# Binder notes: VH/VL designs against an Immunity protein 63 domain-containing protein

Target, Immunity protein 63 domain-containing protein from *Pseudomonas* (possibly one domain of it): MEINSGEFDYVCSERGFEIYRRRTASLDELLYWIISSVAFKLASDYELANRIFGVDSRRLIFSKYISILGQVNEEWEKKASDEVKLILINAPYSDA

Starting design, an antibody Fv, each chain numbered sequentially: VH: EVQLQQSGAELVKPGASVKLSCTASGFTITFSFMHWVKQRPEQGLEWIGRIIPFFGDTRYDPKFQGKATITADTSSNSAYLQVSSLTSEDTAVYYCARSKPGTYALDYWGQGTSVTVSS VL: DIQMTQTTSSLSASLGDRVTISCRASQDVLIALNWYQQKPDGTVKLLIYYAKNLQSGVPSRFSGSGSGTDYSLTISNLEQEDVATYFCQQGYSQPLTFGGGTKLEIK

Predicted complex (target, then binder):
Amino acid sequence: MEINSGEFDYVCSERGFEIYRRRTASLDELLYWIISSVAFKLASDYELANRIFGVDSRRLIFSKYISILGQVNEEWEKKASDEVKLILINAPYSDA
Amino acid sequence: EVQLQQSGAELVKPGASVKLSCTASGFTITFSFMHWVKQRPEQGLEWIGRIIPFFGDTRYDPKFQGKATITADTSSNSAYLQVSSLTSEDTAVYYCARSKPGTYALDYWGQGTSVTVSS
Amino acid sequence: DIQMTQTTSSLSASLGDRVTISCRASQDVLIALNWYQQKPDGTVKLLIYYAKNLQSGVPSRFSGSGSGTDYSLTISNLEQEDVATYFCQQGYSQPLTFGGGTKLEIK
Repeated sequence: MEINSGEFDYVCSERGFEIYRRRTASLDELLYWIISSVAFKLASDYELANRIFGVDSRRLIFSKYISILGQVNEEWEKKASDEVKLILINAPYSDA
Repeated sequence: EVQLQQSGAELVKPGASVKLSCTASGFTITFSFMHWVKQRPEQGLEWIGRIIPFFGDTRYDPKFQGKATITADTSSNSAYLQVSSLTSEDTAVYYCARSKPGTYALDYWGQGTSVTVSS
Repeated sequence: DIQMTQTTSSLSASLGDRVTISCRASQDVLIALNWYQQKPDGTVKLLIYYAKNLQSGVPSRFSGSGSGTDYSLTISNLEQEDVATYFCQQGYSQPLTFGGGTKLEIK
């Protein structure tokens, strides 16, 4: 995470190798990216601990992800919900 | 048609790093879970880790934490594996693969990239 | 880590035979057990996912069964193209882990 000349860069790196980078002038959007990254890791851990046989793992991951963000900010809950809808248009749920 | 095309064979010296590429066609990696798997003849298949490009989220087998780095470039629809501080134990074929959505079954695999570490 | 064991490392059979390859997990994997075929040229394909589901494009002579810790892959009516190494893999927890493989040859 970097701050440059009135704009913010969200940088995810591992061992000095940049994984990805996003830029915004909005502090709210920067905070969303930071918190959503943490929320997604927490949601993924939650699913692993509560795995449901024969169910697309993303059902529980995305539900928990949206819920975590909604506990922080109602607008972020909506934003996360819209992102998940986009993902599901491209890769619908598939239960076994 | 789903395909994963990997970069060509590498001959590298101990202590160096190598970066392998995996380019997808027939789907976008942005919304997928992309995996890397190592195969040595005597060790069988070893899962290295995976990336979810949309979230920038990576997970690794602890044995490869610090050794391997998985990245993605959604604009080129490509995933990458960097292996650092190369030793003879890193000599292997490296596969990229996609998981079937919502599962950890690897439904499409690249052709593999041979990496040989020699002095 | 969940250890996956394929006790038979090599198997020899005749054309038309029915062969069964076994896989044992060190703990219950709740049918999150997948089977792969690796051809001699290195090409890898998913055959069976979630213990018994046939992947699209895979011939129906392949089938999977099992639950809990014990799983098997059955190939009926063995064909020359089935010469390959077969791996099981658990998808229940991370790290994902594979069995050691069973090499199938036609005698």

Structures and outcomes here are computed, not measured: a change in binding means that a structure prediction model rated the variant's interface differently.

**Trial 1.** The change was VH G102→P, in the third heavy-chain loop (CDR-H3). The starting design had no dependable predicted placement on the target, so what G102 touched could not be said. Computed binding went down against the start, which remained the best design so far. P102 was not reliably placed either. Proline is stiffer than glycine and may have restricted the loop, but no contacts were available to test that.

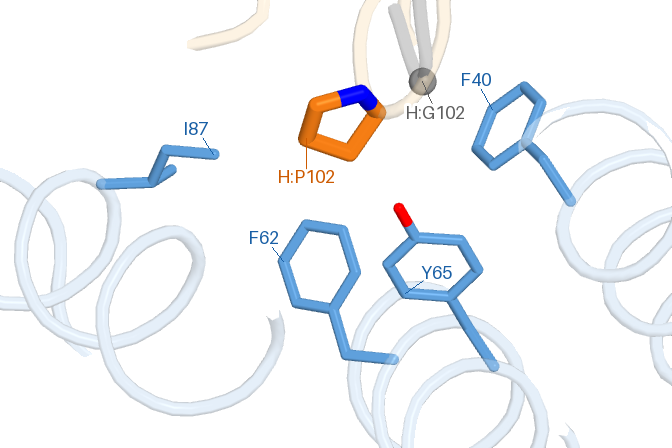
VH G102→P, with the old binder laid onto the new pose; old side chain gray, new one orange, target residues F40, F62, Y65 and I87 blue. The close-ups each come from a single predicted structure, whose polar contacts are dashed; only those that persist from model to model count as bonds in the text.

**Trial 2.** VH Y104→N, also in CDR-H3, was made on the same starting design. The contacts of Y104 were still unknown, for want of a trustworthy pose. The modelled interface deteriorated, and the change was not kept. N104 had no reliable position. Asparagine is polar and much smaller than tyrosine, so the loss of an aromatic ring is a plausible cause.

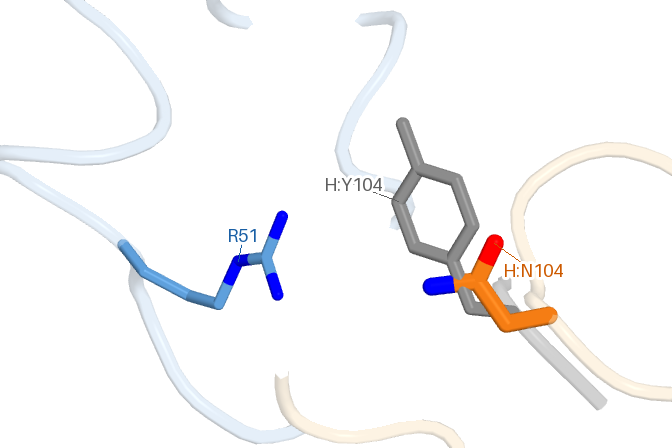
VH Y104→N, with target residue R51.

**Trial 3.** The next change was VH D57→N, in the second heavy-chain loop (CDR-H2). It swaps a negatively charged side chain for a neutral one of nearly the same size. No contacts could be assigned to D57 beforehand. Predicted binding was reduced, and the start stayed the best design so far. The new pose was no more certain than the old. Since size hardly changed, the missing charge is the likelier reason.

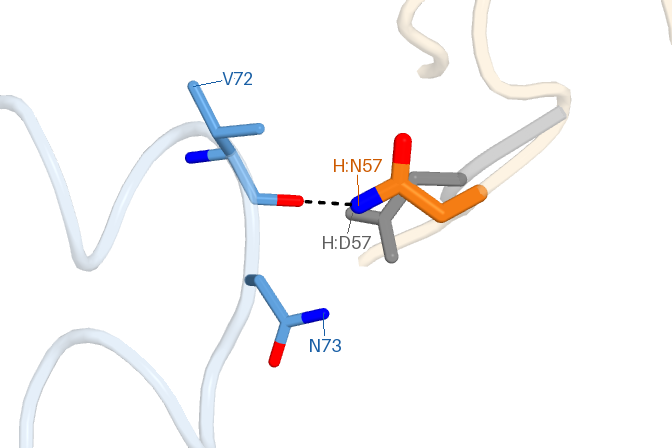
VH D57→N, with the old binder laid onto the new pose and target residues V72 and N73.

**Trial 4.** Two changes were made together: VH F31→H in the first heavy-chain loop (CDR-H1) + VH D57→W in CDR-H2. Neither original residue had a dependable contact to report. Computed binding went down, and both changes were dropped. The model again gave no placement to rely on. Position 57 lost its negative charge here too, but position 31 changed at the same time, so the drop cannot be assigned to either one.

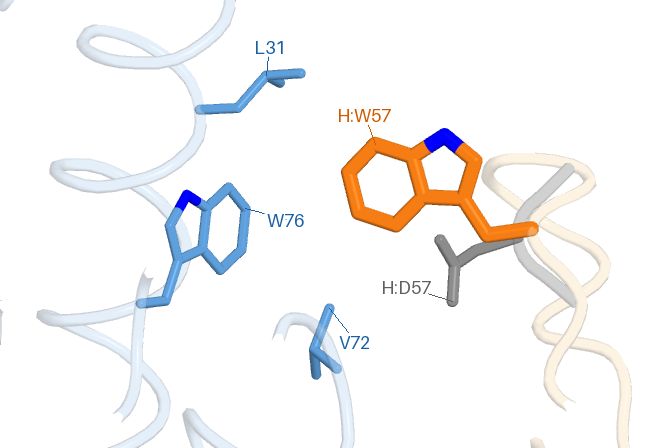
VH F31→H + VH D57→W, showing position 57, with the old binder laid onto the new pose and target residues L31, V72 and W76.

**Trial 5.** VH F54→I, in CDR-H2, replaced an aromatic side chain with a smaller, branched aliphatic one. What F54 touched in the starting design was uncertain. The outcome was a reduced predicted binding, so the start was retained. I54 had no trustworthy contacts. Isoleucine is still greasy, which suggests that losing the flat ring mattered more than any change in polarity.

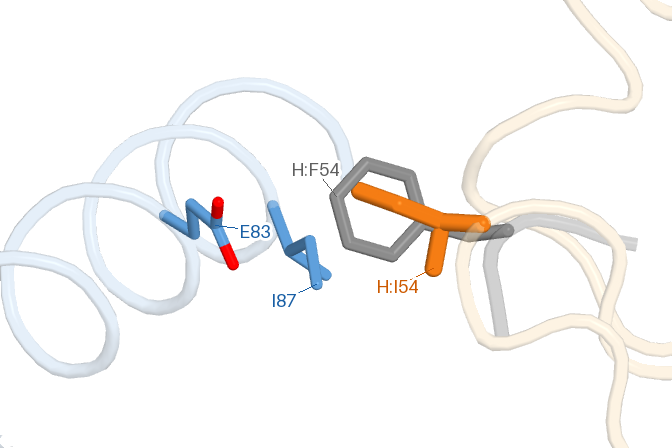
VH F54→I, with target residues E83 and I87.

**Trial 6.** VH F55→D in CDR-H2 + VH P101→S in CDR-H3 were tried as a pair. As before, the old contacts could not be read from the model. The modelled interface deteriorated, and the best design so far was still the start. Neither new residue was confidently positioned. Aspartate puts a charge where a greasy ring had been, a likely handicap, though the serine may have contributed.

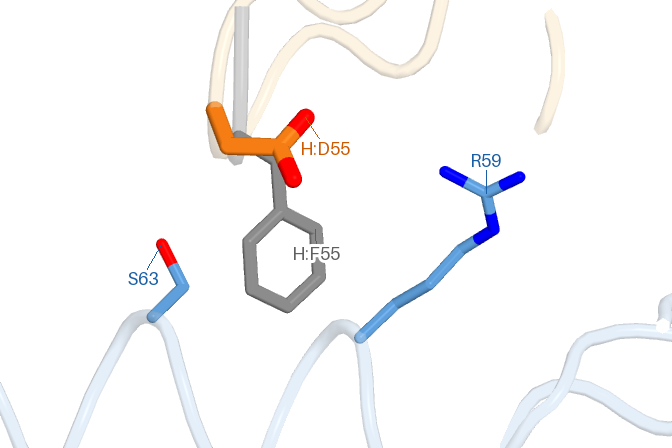
VH F55→D + VH P101→S, showing position 55, with the old binder laid onto the new pose and target residues R59 and S63.

**Trial 7.** The change was VL N53→K, in the second light-chain loop (CDR-L2). N53 had no dependable contact in the starting design. Predicted binding was improved, and the variant became the best design so far. K53 now lay against the target's A96, the last residue of the sequence shown. Lysine is longer than asparagine, so extra reach toward the end of the target chain is a reasonable explanation.

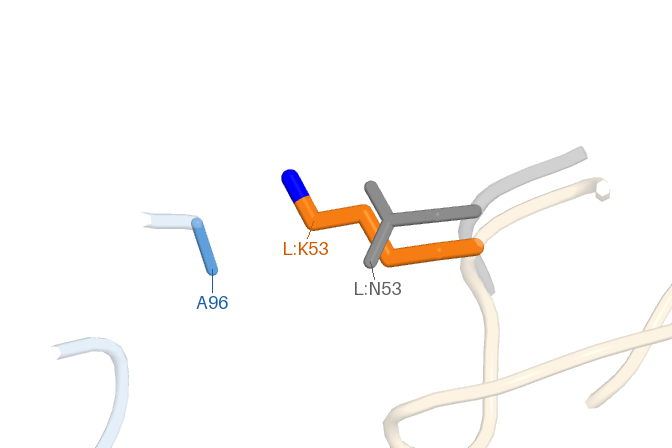
VL N53→K, with target residue A96.

**Trial 8.** VH F54→L was made on the design carrying VL K53. In that design F54 rested against the target's E83 and I87, and its backbone hydrogen-bonded to the target's R22. Computed binding went down by a large margin, and F54 was kept. The model no longer placed L54 with any confidence. Leucine is greasy but has no ring, so it probably covered this patch less well than phenylalanine.

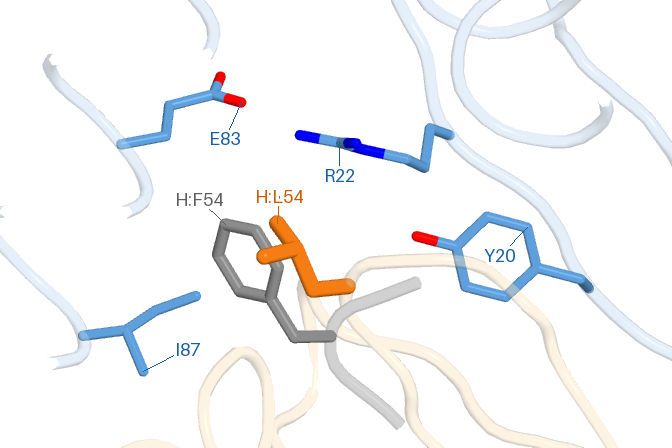
VH F54→L, with target residues Y20, R22, E83 and I87.

**Trial 9.** VH F55→S came next, on the same best design so far. F55 sat among the target's F40, F62, Y65 and I87, a largely greasy and aromatic patch. The modelled interface deteriorated greatly, and the serine was not carried forward. No reliable contacts remained for S55. A small polar side chain cannot fill the space of a phenyl ring, which probably left this patch poorly covered.

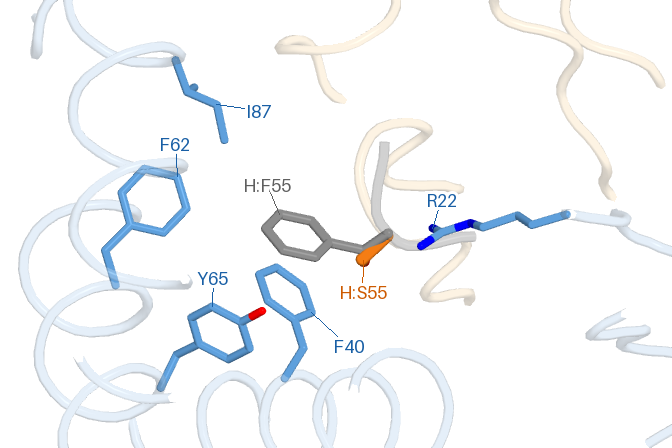
VH F55→S, with target residues R22, F40, F62, Y65 and I87.

**Trial 10.** VH D57→T put a neutral side chain at position 57. The aspartate had been in contact with the target's F40. Predicted binding was much reduced, and D57 stayed. T57 had no dependable placement. One contact with F40 does not account for so large a drop. The lost negative charge may have counted, since the target's basic K41 is next to F40 in the sequence.

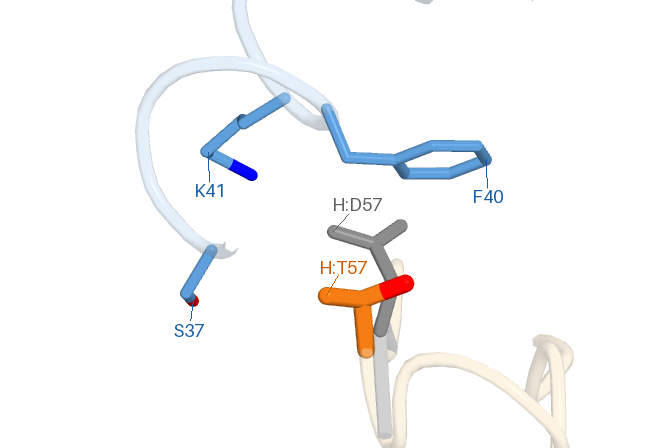
VH D57→T, with the variant laid onto the earlier design's pose and target residues S37, F40 and K41.

**Trial 11.** Two CDR-H2 changes were combined: VH F54→R + VH G56→R. F54 touched the target's E83 and I87 and made a backbone hydrogen bond to R22, while G56 was only loosely near the target's I19 and Y20. The modelled interface improved, and the pair became part of the best design so far. R54 formed a salt bridge with E83 and a hydrogen bond to S36; R56 came only loosely near Y10, C12, W33 and S37. Nearby, VH F31 moved onto E83 and gave up L86 and N90, and VH F55 lost F62. Opposite charges at R54 and E83 offer a likely reason, but the pair was not separated.

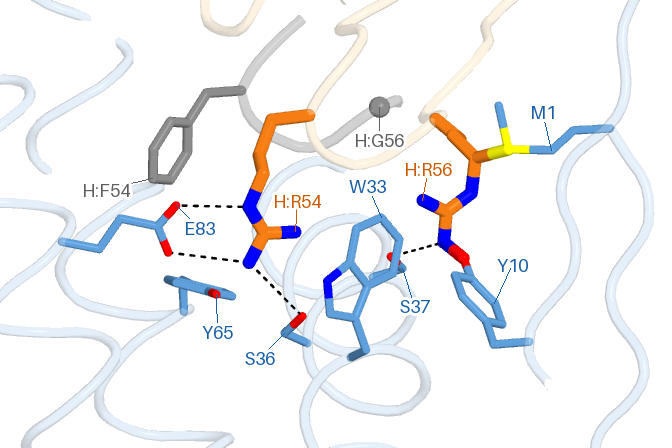
VH F54→R + VH G56→R, with target residues M1, Y10, W33, S36, S37, Y65 and E83.

**Trial 12.** VH S99→D lay near the start of CDR-H3. S99 had no lasting contact with the target. Computed binding went up by a large margin, and the variant became the best design so far. D99 did not touch the target steadily either. Contacts appeared elsewhere: VH F33 on the target's F40, VH P101 on R58, and a hydrogen bond from VH R56 to the backbone of W33. Any benefit from the aspartate was therefore probably indirect, and the contacts do not show how it arose.

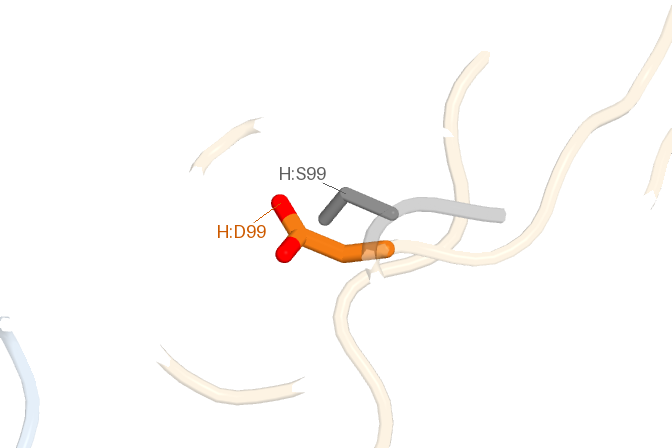
VH S99→D, with no target residue close enough to be drawn.

**Trial 13.** VH R56→K kept the positive charge but changed the side chain's shape. R56 hydrogen-bonded to the target's Y10 and to the backbone of W33, and lay against Y10, C12 and Y20. Predicted binding was essentially unchanged, so the arginine was retained. K56 held no lasting contact with the target. The arginine's contacts, numerous as they looked, may have added little to the predicted interface.

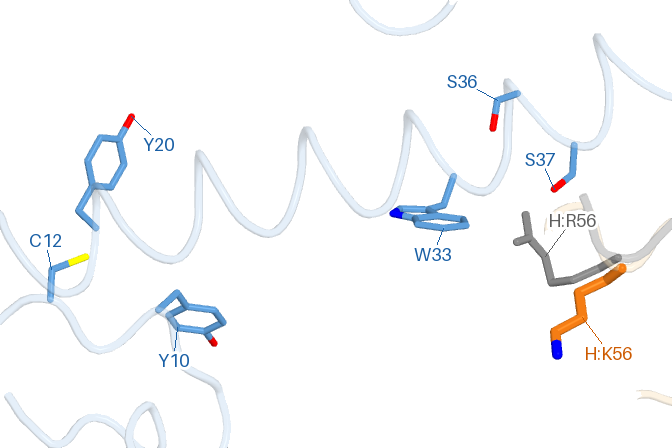
VH R56→K, with target residues Y10, C12, Y20, W33, S36 and S37.

**Trial 14.** VH G102→D was paired with VL Q94→F, in the third light-chain loop (CDR-L3). The backbone of G102 hydrogen-bonded to the target's S57, including its backbone, and Q94 lay against the target's L48. The modelled interface deteriorated greatly, and neither change was kept. Both new residues lacked a trustworthy position. A side chain at 102 may have crowded the close approach to S57, but the bulkier F94 could also have been responsible.

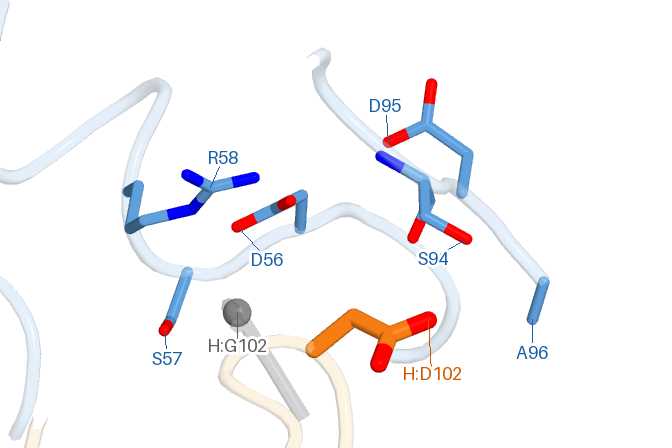
VH G102→D + VL Q94→F, showing position 102, with target residues D56, S57, R58, S94, D95 and A96.

**Trial 15.** VL G91→D + VL Y92→Q altered two neighbours in CDR-L3. Both made backbone hydrogen bonds to the target's R51, and the Y92 side chain also lay against it. Computed binding stayed about level, so the pair was not adopted. D91 and Q92 preserved all of those R51 contacts, although VH P101 lost R58 and VL I31 lost G54. Backbone bonds can survive a change of side chain, which probably explains the tolerance.

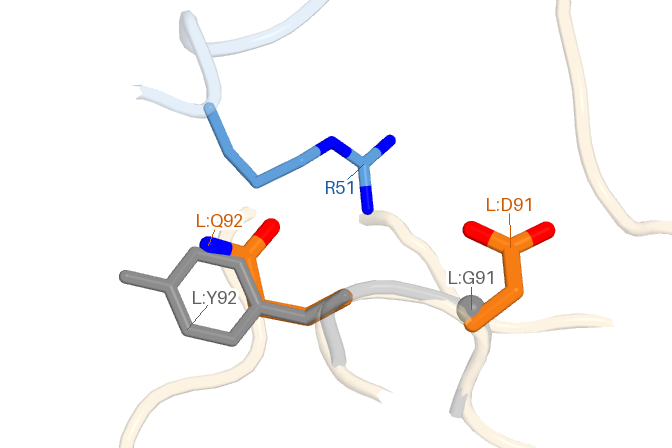
VL G91→D + VL Y92→Q, with target residue R51.

The overall best was the design from trial 12, carrying VL N53→K, VH F54→R, VH G56→R and VH S99→D. Its predicted interface was far better than the start's, and its pose was confident.

Final design, VH and VL: VH: EVQLQQSGAELVKPGASVKLSCTASGFTITFSFMHWVKQRPEQGLEWIGRIIPRFRDTRYDPKFQGKATITADTSSNSAYLQVSSLTSEDTAVYYCARDKPGTYALDYWGQGTSVTVSS VL: DIQMTQTTSSLSASLGDRVTISCRASQDVLIALNWYQQKPDGTVKLLIYYAKKLQSGVPSRFSGSGSGTDYSLTISNLEQEDVATYFCQQGYSQPLTFGGGTKLEIK

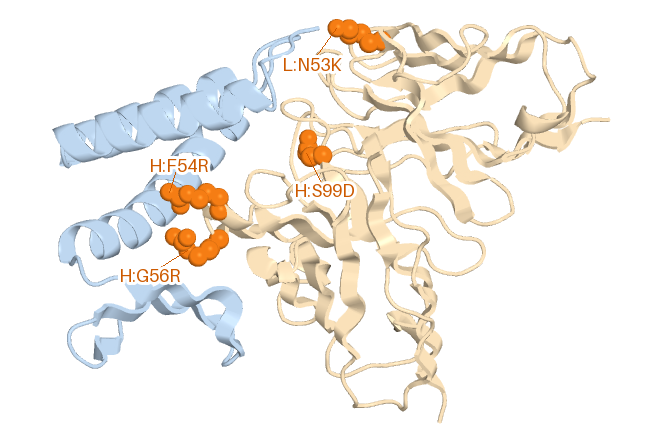
The whole final complex, target pale blue and binder pale orange, with the side chains that differ from the start as orange spheres.

**What this target wants from a binder.** The predictions favor a CDR-H2 that combines a greasy ring with well-placed charge. Position 55 needs phenylalanine, which in the final model covers the target's F40 and Y65; serine alone was much worse, and aspartate also fared badly, though alongside another change. At 54, arginine can pair with E83, but its gain came together with R56. Isoleucine and leucine there are best avoided. Position 57 favors aspartate: asparagine and threonine each lowered predicted binding, as did tryptophan in a pair. Position 56 accepts arginine or lysine.

Two arginines that were never varied, VH R50 and R59, reach the target's S44, and R59 also pairs with D45. They are sensible to keep. In CDR-H3, Y104 meets E47, L48, R51 and S57, and asparagine was a poor substitute. Glycine suits 102, where proline did worse and aspartate failed only as part of a pair. Aspartate at 99 is favored, for reasons the contacts leave open.

On the light chain, lysine at 53 suits the target's D95 and A96, while 91 and 92 tolerated a joint change beside R51.